# Minibinder variants against an Alteromonadaceae thiol-disulfide isomerase

Target sequence, which may be one domain of the isomerase: MQKNFITRRARFFRQCLNIAVLIASVTTLNGCVSTQNESPYTYAPSASPYQDVVNAQQRAVEQSKLLLVVLGAQWCHDSTGLAERFATKEMDLILRAHYETVFVDVGTLEDRRNITERFDYPIYYATPTVMVVEPKTSALLNRTSMDIWGRADSIPLSEYIQYFFRFPAMTTAQKAPFINWEATDEEEAYNKEQALRLQSAYDKLGPLLALDLQGNTPQGLNELWKETKGFRTELQKTLIKRAELTLDSESGNGVNTTPALRHYNPFSWEHN

Starting minibinder, 71 residues: SVEATLREFRERIDRIADPDLREDLRELFEYAKGFVATLRRQGDDVALADELRAFRETLARAEREDAAAQQ

Computed backbone of the complex, before any changes:
Amino acid sequence: MQKNFITRRARFFRQCLNIAVLIASVTTLNGCVSTQNESPYTYAPSASPYQDVVNAQQRAVEQSKLLLVVLGAQWCHDSTGLAERFATKEMDLILRAHYETVFVDVGTLEDRRNITERFDYPIYYATPTVMVVEPKTSALLNRTSMDIWGRADSIPLSEYIQYFFRFPAMTTAQKAPFINWEATDEEEAYNKEQALRLQSAYDKLGPLLALDLQGNTPQGLNELWKETKGFRTELQKTLIKRAELTLDSESGNGVNTTPALRHYNPFSWEHN
Amino acid sequence: SVEATLREFRERIDRIADPDLREDLRELFEYAKGFVATLRRQGDDVALADELRAFRETLARAEREDAAAQQ
Repeated sequence: MQKNFITRRARFFRQCLNIAVLIASVTTLNGCVSTQNESPYTYAPSASPYQDVVNAQQRAVEQSKLLLVVLGAQWCHDSTGLAERFATKEMDLILRAHYETVFVDVGTLEDRRNITERFDYPIYYATPTVMVVEPKTSALLNRTSMDIWGRADSIPLSEYIQYFFRFPAMTTAQKAPFINWEATDEEEAYNKEQALRLQSAYDKLGPLLALDLQGNTPQGLNELWKETKGFRTELQKTLIKRAELTLDSESGNGVNTTPALRHYNPFSWEHN
Repeated sequence: SVEATLREFRERIDRIADPDLREDLRELFEYAKGFVATLRRQGDDVALADELRAFRETLARAEREDAAAQQ
């Protein structure tokens, strides 16, 4: 009887210790092996994520590099999958040569609109969100392709390499449409309204996600997530398609495919 | 020509003194050659020039780092 009680406590402690070792091993294995305490490829908490971005932007200007801003979280497998690809030797060579890279922790869906709005982007619609920025103008060079990164863990390394090779070589003429791009007044008002609604959904989900990450999954979390993901995915699709058509200057077949600024019904929790 | 540019890149990579950096650049160069071949088949001369310029800039920065490390 004494032996069985001690054995069960020892198994419990070893199981908890093994879980802690697995978590530490995962962070160690998934962390940037080549740059221990100075790895730019981790979503570390920060007292001032906005200031981190401003500082990285200034360094990018000083070093004649692009600014690369990645918003994500360690709980998100697409966020960690992206970080793992960035840590490969091939990607690290490209990134160190051409980018000042800053990773921004969004915690449990914290508001980072002060960062995305700096680059004329309404909100993060996914984790990770990847912004390739011309730092002197704050122009968002990858504005029309940002949606691919919501599935970052599914993107092969060769596609990462191809993607991040192309921006540093853009000429002034190739950058100009992005530098001069502006939303219409109607689009800006719409995007701001929908970003407020999306952030309200994140504010509702964030505490529930925090409990889930502590091992206490709240009732209804999956349904709220599903509704929010559907909403943000449709918003991002419209945003990108409209920007793409504007940048392509009526490139022949855009007129009949311009997506409307859709009115969305309230969320299921907003009716009451 | 594209072939002459790719031969130039290979020769510059082979002259990198740091063996780890040299091998990493060789691996990256295999990806770049694949992209170049694809873009040539598509006839996309603008994207092709962009790929070659981006690789040249990557290589130039790596050469400067290699040279500094030999000092």

The site on the isomerase is mostly helical. Target residues Leu93, Ile94, Ile161 and Phe165 form a hydrophobic patch, bordered by the charged Lys89, Glu90 and Arg96 and the polar His98, Ser158 and Gln162. Helix 2 of the starting binder lays Leu25, Leu28, Tyr31 and Phe35 across this surface, while helix 3 adds polar contacts through Asp50, Arg53, Thr58, Arg61 and Glu65.

All structures and binding effects here come from computation, not from measurement. Each variant is made from and compared with the parent, meaning the best design up to that point. Mutations are always in the binder.

## 1. E57G and T58S

When E57G and T58S are introduced into the starting design, predicted binding is greatly weakened. In the parent, binder Thr58 hydrogen-bonds to target His98, and Glu57 only grazes target His98 and Pro168. The variant cannot be placed reliably on the target, so its contacts are unknown. Glycine may destabilize helix 3, and serine lacks threonine's methyl group, but the two effects cannot be separated. Neither mutation is kept.

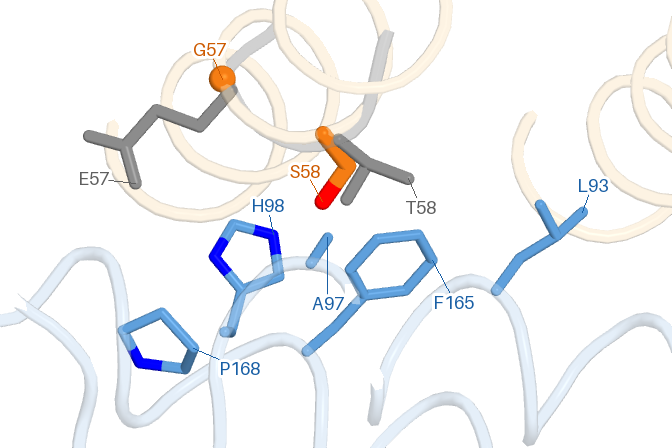
E57G and T58S laid onto the parent's pose near target Leu93, Ala97, His98, Phe165 and Pro168, with old side chains gray, new ones orange and target residues blue. Dashes in these pictures mark polar contacts in a single prediction; the text follows the consensus of the predictions, so the two can differ.

## 2. L28Y and Y31T

The affinity of the L28Y and Y31T variant is estimated to be far lower than the parent's. Binder Leu28 sits at the center of the patch, against target Leu93, Ile94, Ile161 and Phe165, while Tyr31 covers target Glu90, Ser158 and Ile161. No dependable pose emerges for the variant. A bulky tyrosine plausibly crowds the center, and threonine may be too short to replace the ring at 31. The parent stays.

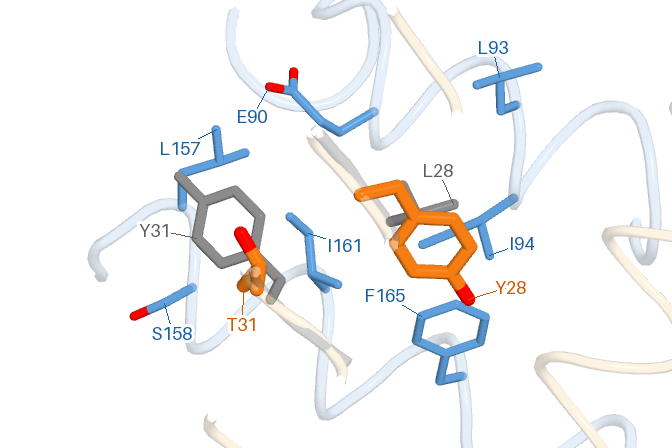
L28Y and Y31T overlaid on the parent's pose, among target residues including Glu90, Leu93, Ile94, Ile161 and Phe165.

## 3. E51Y

If the binder is mutated by E51Y, it is expected to bind less strongly. Binder Glu51, on helix 3, makes only glancing contact with target Gln162 and Phe165. The variant's binding mode is uncertain, so contacts cannot explain the loss. Glu51 stays.

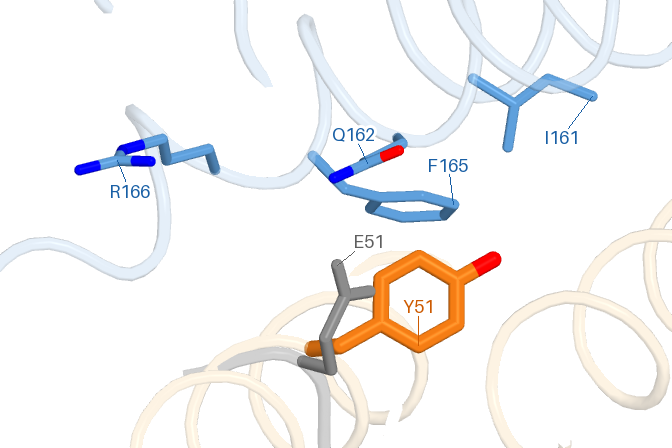
E51Y beside target Ile161, Gln162, Phe165 and Arg166.

## 4. D50M and E65D

Against the target, D50M and E65D make for an essentially unchanged binder in the prediction. Binder position 50 exchanges a hydrogen bond to target Gln174 for packing against target Arg166. Farther along helix 3, the shorter Asp65 loses the salt bridge that Glu65 makes with target Arg96. Either the new packing offsets these losses, or the two polar contacts are worth little here. The pair is not carried forward.

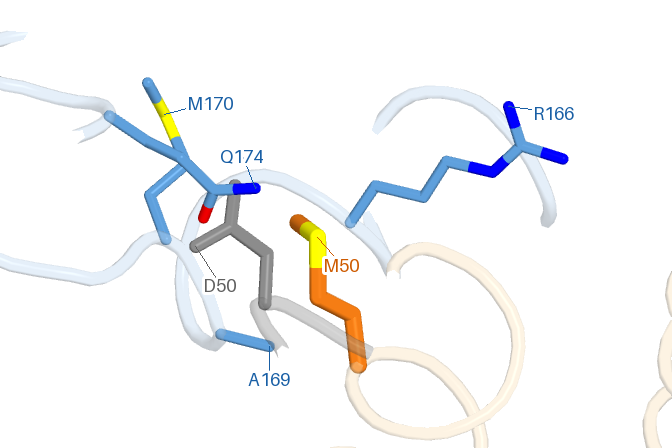
D50M with target Arg166, Ala169, Met170 and Gln174.

## 5. L25F and F55M

As modelled, L25F and F55M likely make the binder neither tighter nor looser than the parent. Binder Phe25 rests on target Leu93, as the leucine does, and Met55 gives up the faint contact between Phe55 and target Phe165. The pose shifts, and binder Glu65 loses its salt bridge to target Arg96. Both replacements are hydrophobic, which may be why they are tolerated. The parent is unchanged.

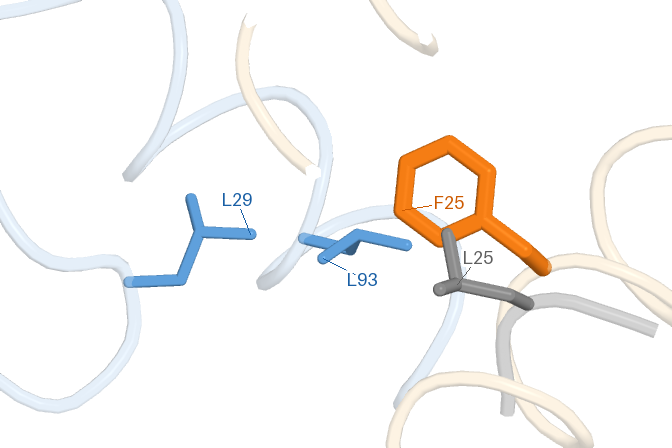
L25F with target Leu29 and Leu93.

## 6. E27S and E65Q

With E27S and E65Q, predicted affinity is greatly improved over the parent. Binder Glu27, on helix 2, holds a negative charge close to target Glu90. Ser27 instead hydrogen-bonds to that glutamate and packs against it. Binder Gln65 holds target Arg96 through a hydrogen bond in place of the salt bridge.

Turning a repulsion into a hydrogen bond is a plausible source of the gain, although neither mutation is tested alone. This variant becomes the parent.

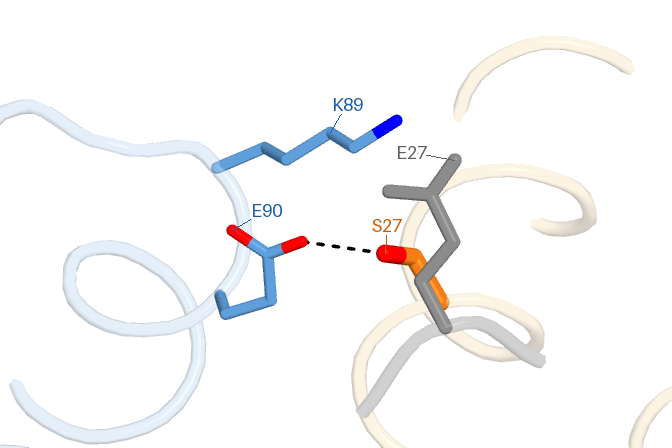
E27S next to target Lys89 and Glu90.

## 7. L21Y and S27V

When L21Y and S27V enter the new parent, computed binding is much weaker. Binder Val27 still touches target Glu90 but cannot hydrogen-bond to it, leaving a nonpolar group against a carboxylate. Binder Tyr21 packs against target Leu93, which Leu21 hardly reaches, and binder Glu51 gains a salt bridge to target Arg166. These additions do not compensate. The lost hydroxyl at 27 is a likely cause, though the tyrosine may also carry a cost. Both mutations are dropped.

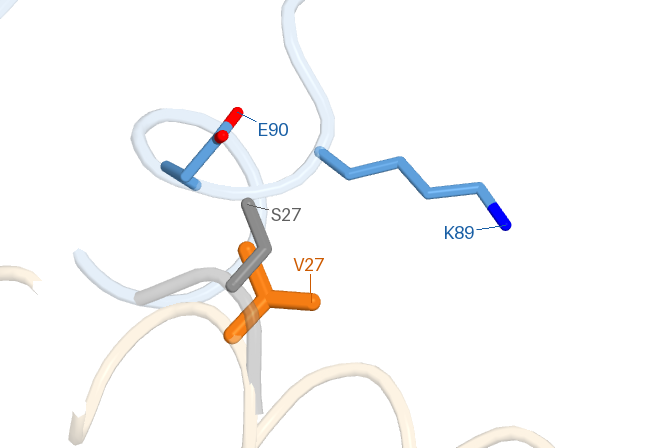
S27V next to target Lys89 and Glu90.

## 8. E51Y

On the parent carrying Ser27 and Gln65, the E51Y variant's affinity is estimated to be lower. The tyrosine lies against target Phe165, which the glutamate only brushes, but binder Phe35 loses its contacts with target Ser158 and Ile161. The contact gained on helix 3 may come at the expense of packing on helix 2. Glu51 stays.

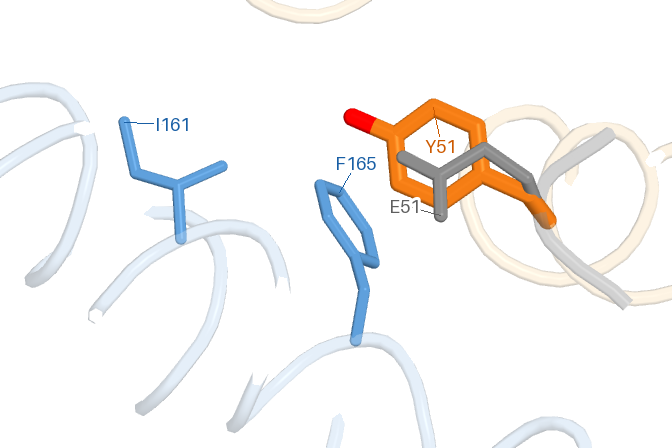
E51Y with target Ile161 and Phe165.

## 9. F55R

If the binder takes F55R, it is predicted to bind far less strongly. Binder Phe55, on helix 3, only skims target Phe165, yet the arginine variant has no reliable pose. A charge may be poorly tolerated beside the hydrophobic patch, or the phenylalanine may help hold the binder's own helices together. The mutation is discarded.

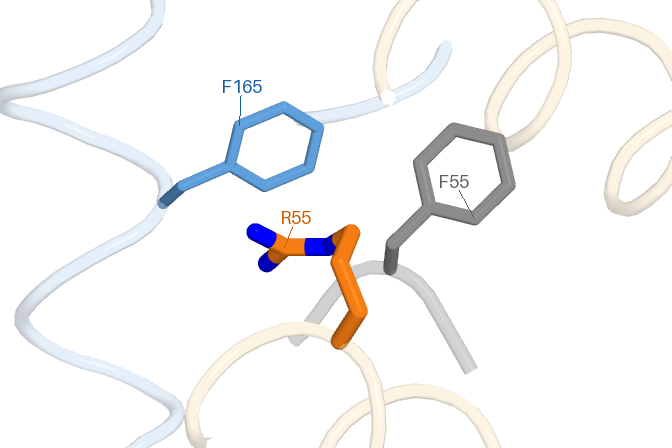
F55R near target Phe165.

## 10. F55I

F55I makes for a binder of about the same predicted strength. Binder Ile55 packs against target Phe165 more fully than the phenylalanine does, and binder Thr58 also reaches that ring. In exchange, binder Leu28 loses target Ile161, and binder Arg53 stops packing against target Ala169. Together with the methionine and arginine variants, this suggests that hydrophobic character matters more than exact shape at 55. The parent keeps Phe55.

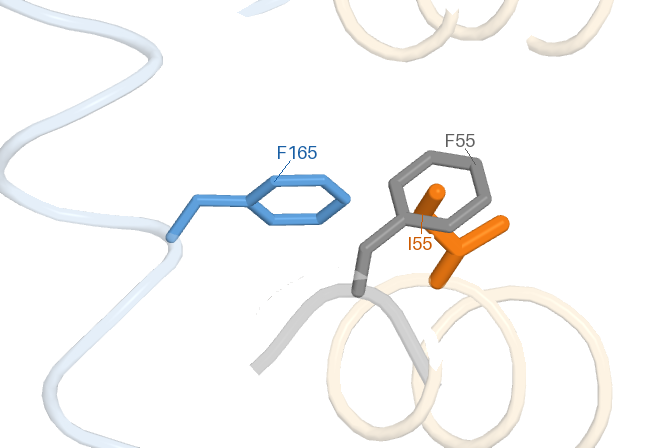
F55I near target Phe165.

## 11. D50G and Q65E

D50G and Q65E are predicted to make the binder much tighter than the parent. Binder Gly50 gives up the hydrogen bond to target Gln174 and scarcely touches target Ala169, while Glu65 restores the salt bridge with target Arg96. Between them, binder Ala54 gains a backbone hydrogen bond to target His98, and Thr58 gains packing against target Leu93 and Ala97. Binder Arg53 loses its packing against target Ala169.

Removing the side chain at 50 may let helix 3 settle closer while the salt bridge secures its far end, but the credit belongs to the pair. This variant becomes the parent.

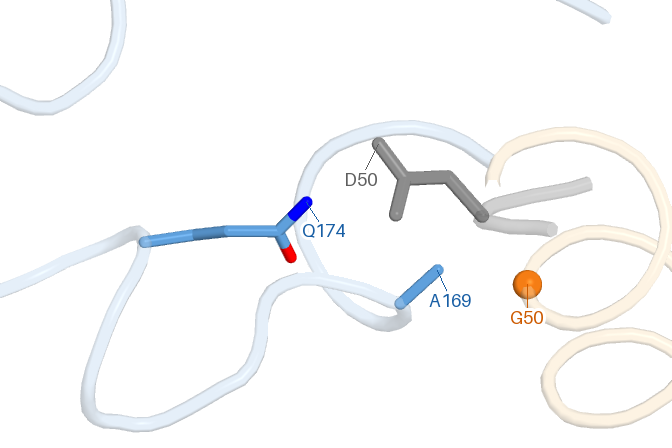
D50G with target Ala169 and Gln174.

## 12. L28V and F35L

With L28V and F35L, computed affinity is sharply diminished versus the parent. Both mutations shrink hydrophobic side chains on helix 2. Binder Val28 keeps target Glu90, Ile94 and Phe165 but no longer reaches Leu93 or Ile161. Binder Leu35 keeps target Gln162 and also loses Ile161, and binder Thr58 comes away from target Leu93. The smaller residues appear to leave the patch poorly covered. Neither is kept.

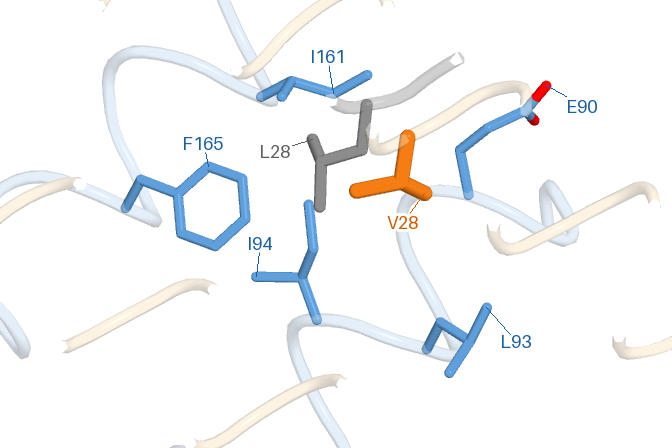
L28V among target Glu90, Leu93, Ile94, Ile161 and Phe165.

## 13. D24E

When D24E is introduced into the parent, modelled binding is weakened. Either acid at this helix 2 position lies against target Lys89. The visible change is on helix 3, where binder Arg61 stops packing against target Arg96 and moves its hydrogen bond from that residue's backbone to the backbone of target Ala97. The local contacts do not explain why a slightly longer side chain fares worse. Asp24 stays.

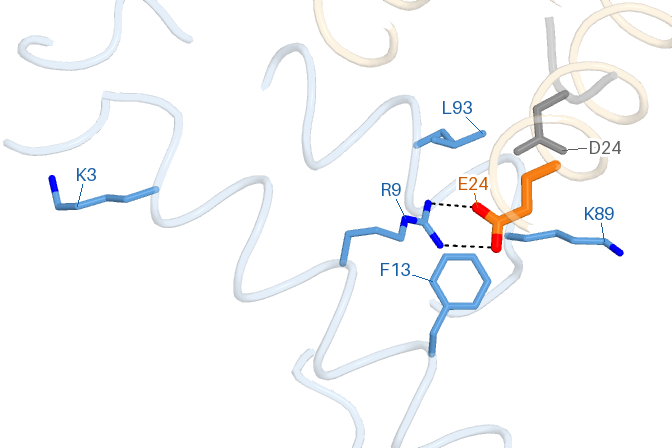
D24E with target Lys3, Arg9, Phe13, Lys89 and Leu93.

## 14. D24L and F35M

The affinity of the D24L and F35M variant is estimated to be far below the parent's. Binder Leu24 touches target Glu90 as well as Lys89, but offers no negative charge to the lysine. Binder Met35 keeps target Gln162 and trades Ile161 for Phe165.

Elsewhere on helix 2, Ser27 loses both its hydrogen bond and its packing with target Glu90, and Leu25 leaves target Leu93. This disruption seems to outweigh new contacts from binder Glu51 to target Ala169 and from binder Ala54 to target Pro168. The parent stands.

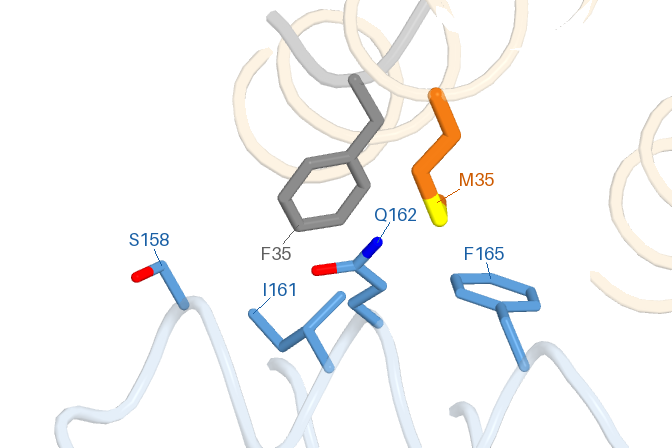
F35M with target Ser158, Ile161, Gln162 and Phe165.

## 15. E51Y

If the parent carrying Gly50 and Glu65 is mutated by E51Y, it is expected to bind more strongly. As in variant 8, binder Tyr51 turns a marginal contact with target Phe165 into packing, and binder Phe35 loses target Ile161. This time binder Arg53 also gains a hydrogen bond to the backbone of target Pro168, and binder Ala54 packs against target Ala169.

The parents of the two variants differ only by D50G and Q65E. The neighboring glycine may let helix 3 sit in a way that accommodates the ring, so a result on one parent need not hold on another. Tyr51 is carried forward.

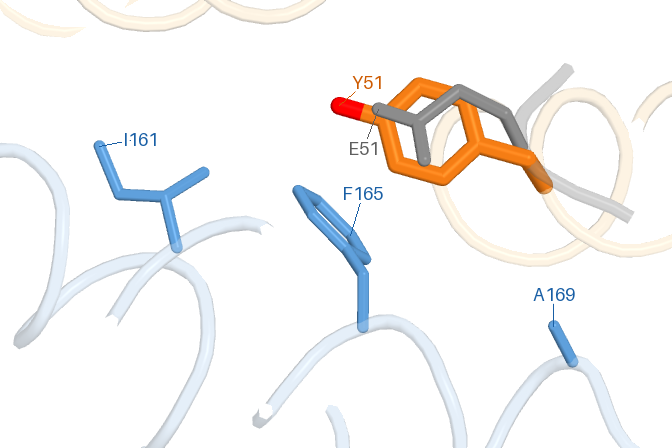
E51Y with target Ile161, Phe165 and Ala169.

## 16. A32F and R61H

Against the target, A32F and R61H are predicted to make for a better binder. Binder Ala32, on helix 2, has no consistent target contact, whereas Phe32 reaches target Phe165. Binder Arg61 places a positive charge near target Lys65 and Arg96. The mostly neutral His61 avoids this, while keeping the hydrogen bond to the backbone of target Arg96 and the packing against Arg96 and Ala97.

Binder Phe35 also regains target Ile161, and binder Tyr51 packs against target Gln162 and hydrogen-bonds to its backbone. Aromatic packing and relief of repulsion may both contribute. Both mutations join the parent.

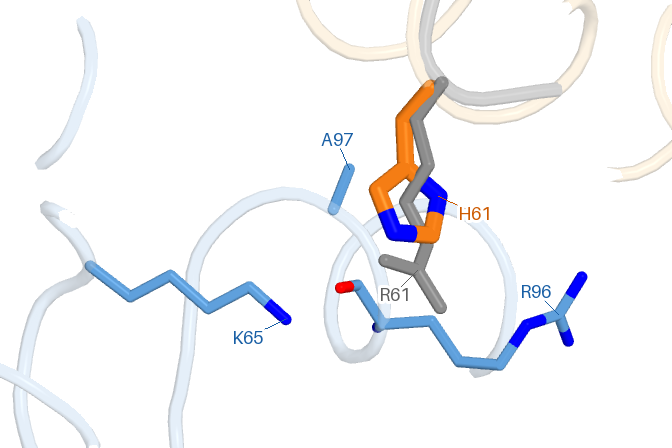
R61H with target Lys65, Arg96 and Ala97.

## 17. A54V and T58L

As computed, A54V and T58L likely leave the binder about as tight as the parent. Binder Val54 keeps the alanine's contacts and adds packing against target His98. Binder Leu58 touches target Leu93, Ile94, Ala97 and His98, but lacks threonine's hydrogen bond to the histidine. Meanwhile binder Leu28 loses target Ile161 and Phe165, and Tyr51 loses its hydrogen bond to target Gln162. The extra bulk seems to redistribute contact without a net gain. Neither mutation is kept.

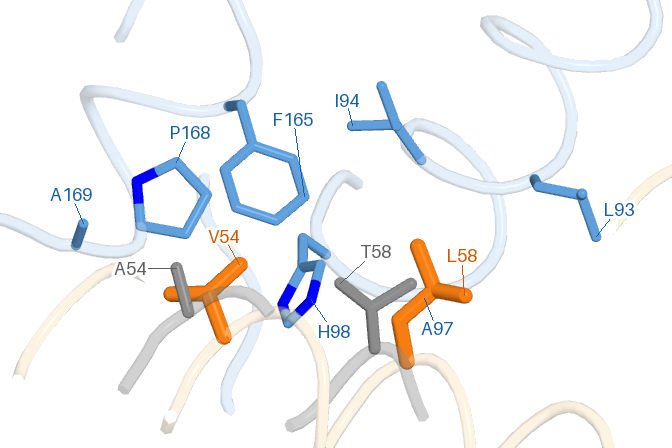
A54V and T58L with target Leu93, Ile94, Ala97, His98, Phe165, Pro168 and Ala169.

## The best design

Variant 16 ranks best overall: SVEATLREFRERIDRIADPDLREDLRSLFEYFKGFVATLRRQGDDVALAGYLRAFRETLAHAEREDAAAQQ

It differs from the start by E27S, A32F, D50G, E51Y and R61H, with position 65 back at glutamate. Its predicted binding is far stronger than that of the starting design, and its interface is modelled with confidence.

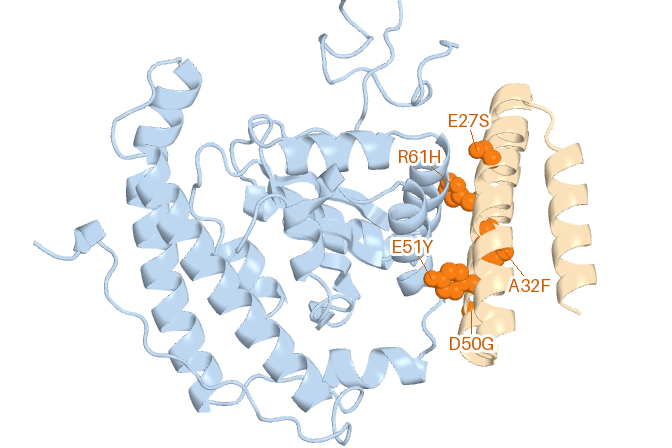
The whole final complex, with the target pale blue, the binder pale orange and the side chains that differ from the start as orange spheres.

## What this target wants from a binder

The predictions favor full coverage of target Leu93, Ile94, Ile161 and Phe165. Binder Leu28 fills the center, flanked by a hydrophobic residue at 25 and aromatic rings at 31, 32 and 35. Binder position 55 accepts several hydrophobic shapes. Tyrosine at 51 adds packing against target Phe165, but is favored only in the parent that combines Ser27, Gly50 and Glu65.

Around the patch, they favor side chains that suit the target's polar groups. These are binder Asp24 beside target Lys89, a small hydroxyl at 27 for target Glu90, and histidine at 61 with glutamate at 65 for target Arg96. Binder Ala54 and Thr58 suffice at target His98, and enlarging both brings no predicted benefit.

The predictions argue against like charges facing target Glu90 or Arg96, arginine at binder position 55 and a longer acid at 24. On the less direct evidence of paired mutations, they also disfavor nonpolar residues at binder positions 24 and 27, resizing Leu28, replacing the rings at 31 and 35 with smaller side chains, and combining glycine at 57 with serine at 58.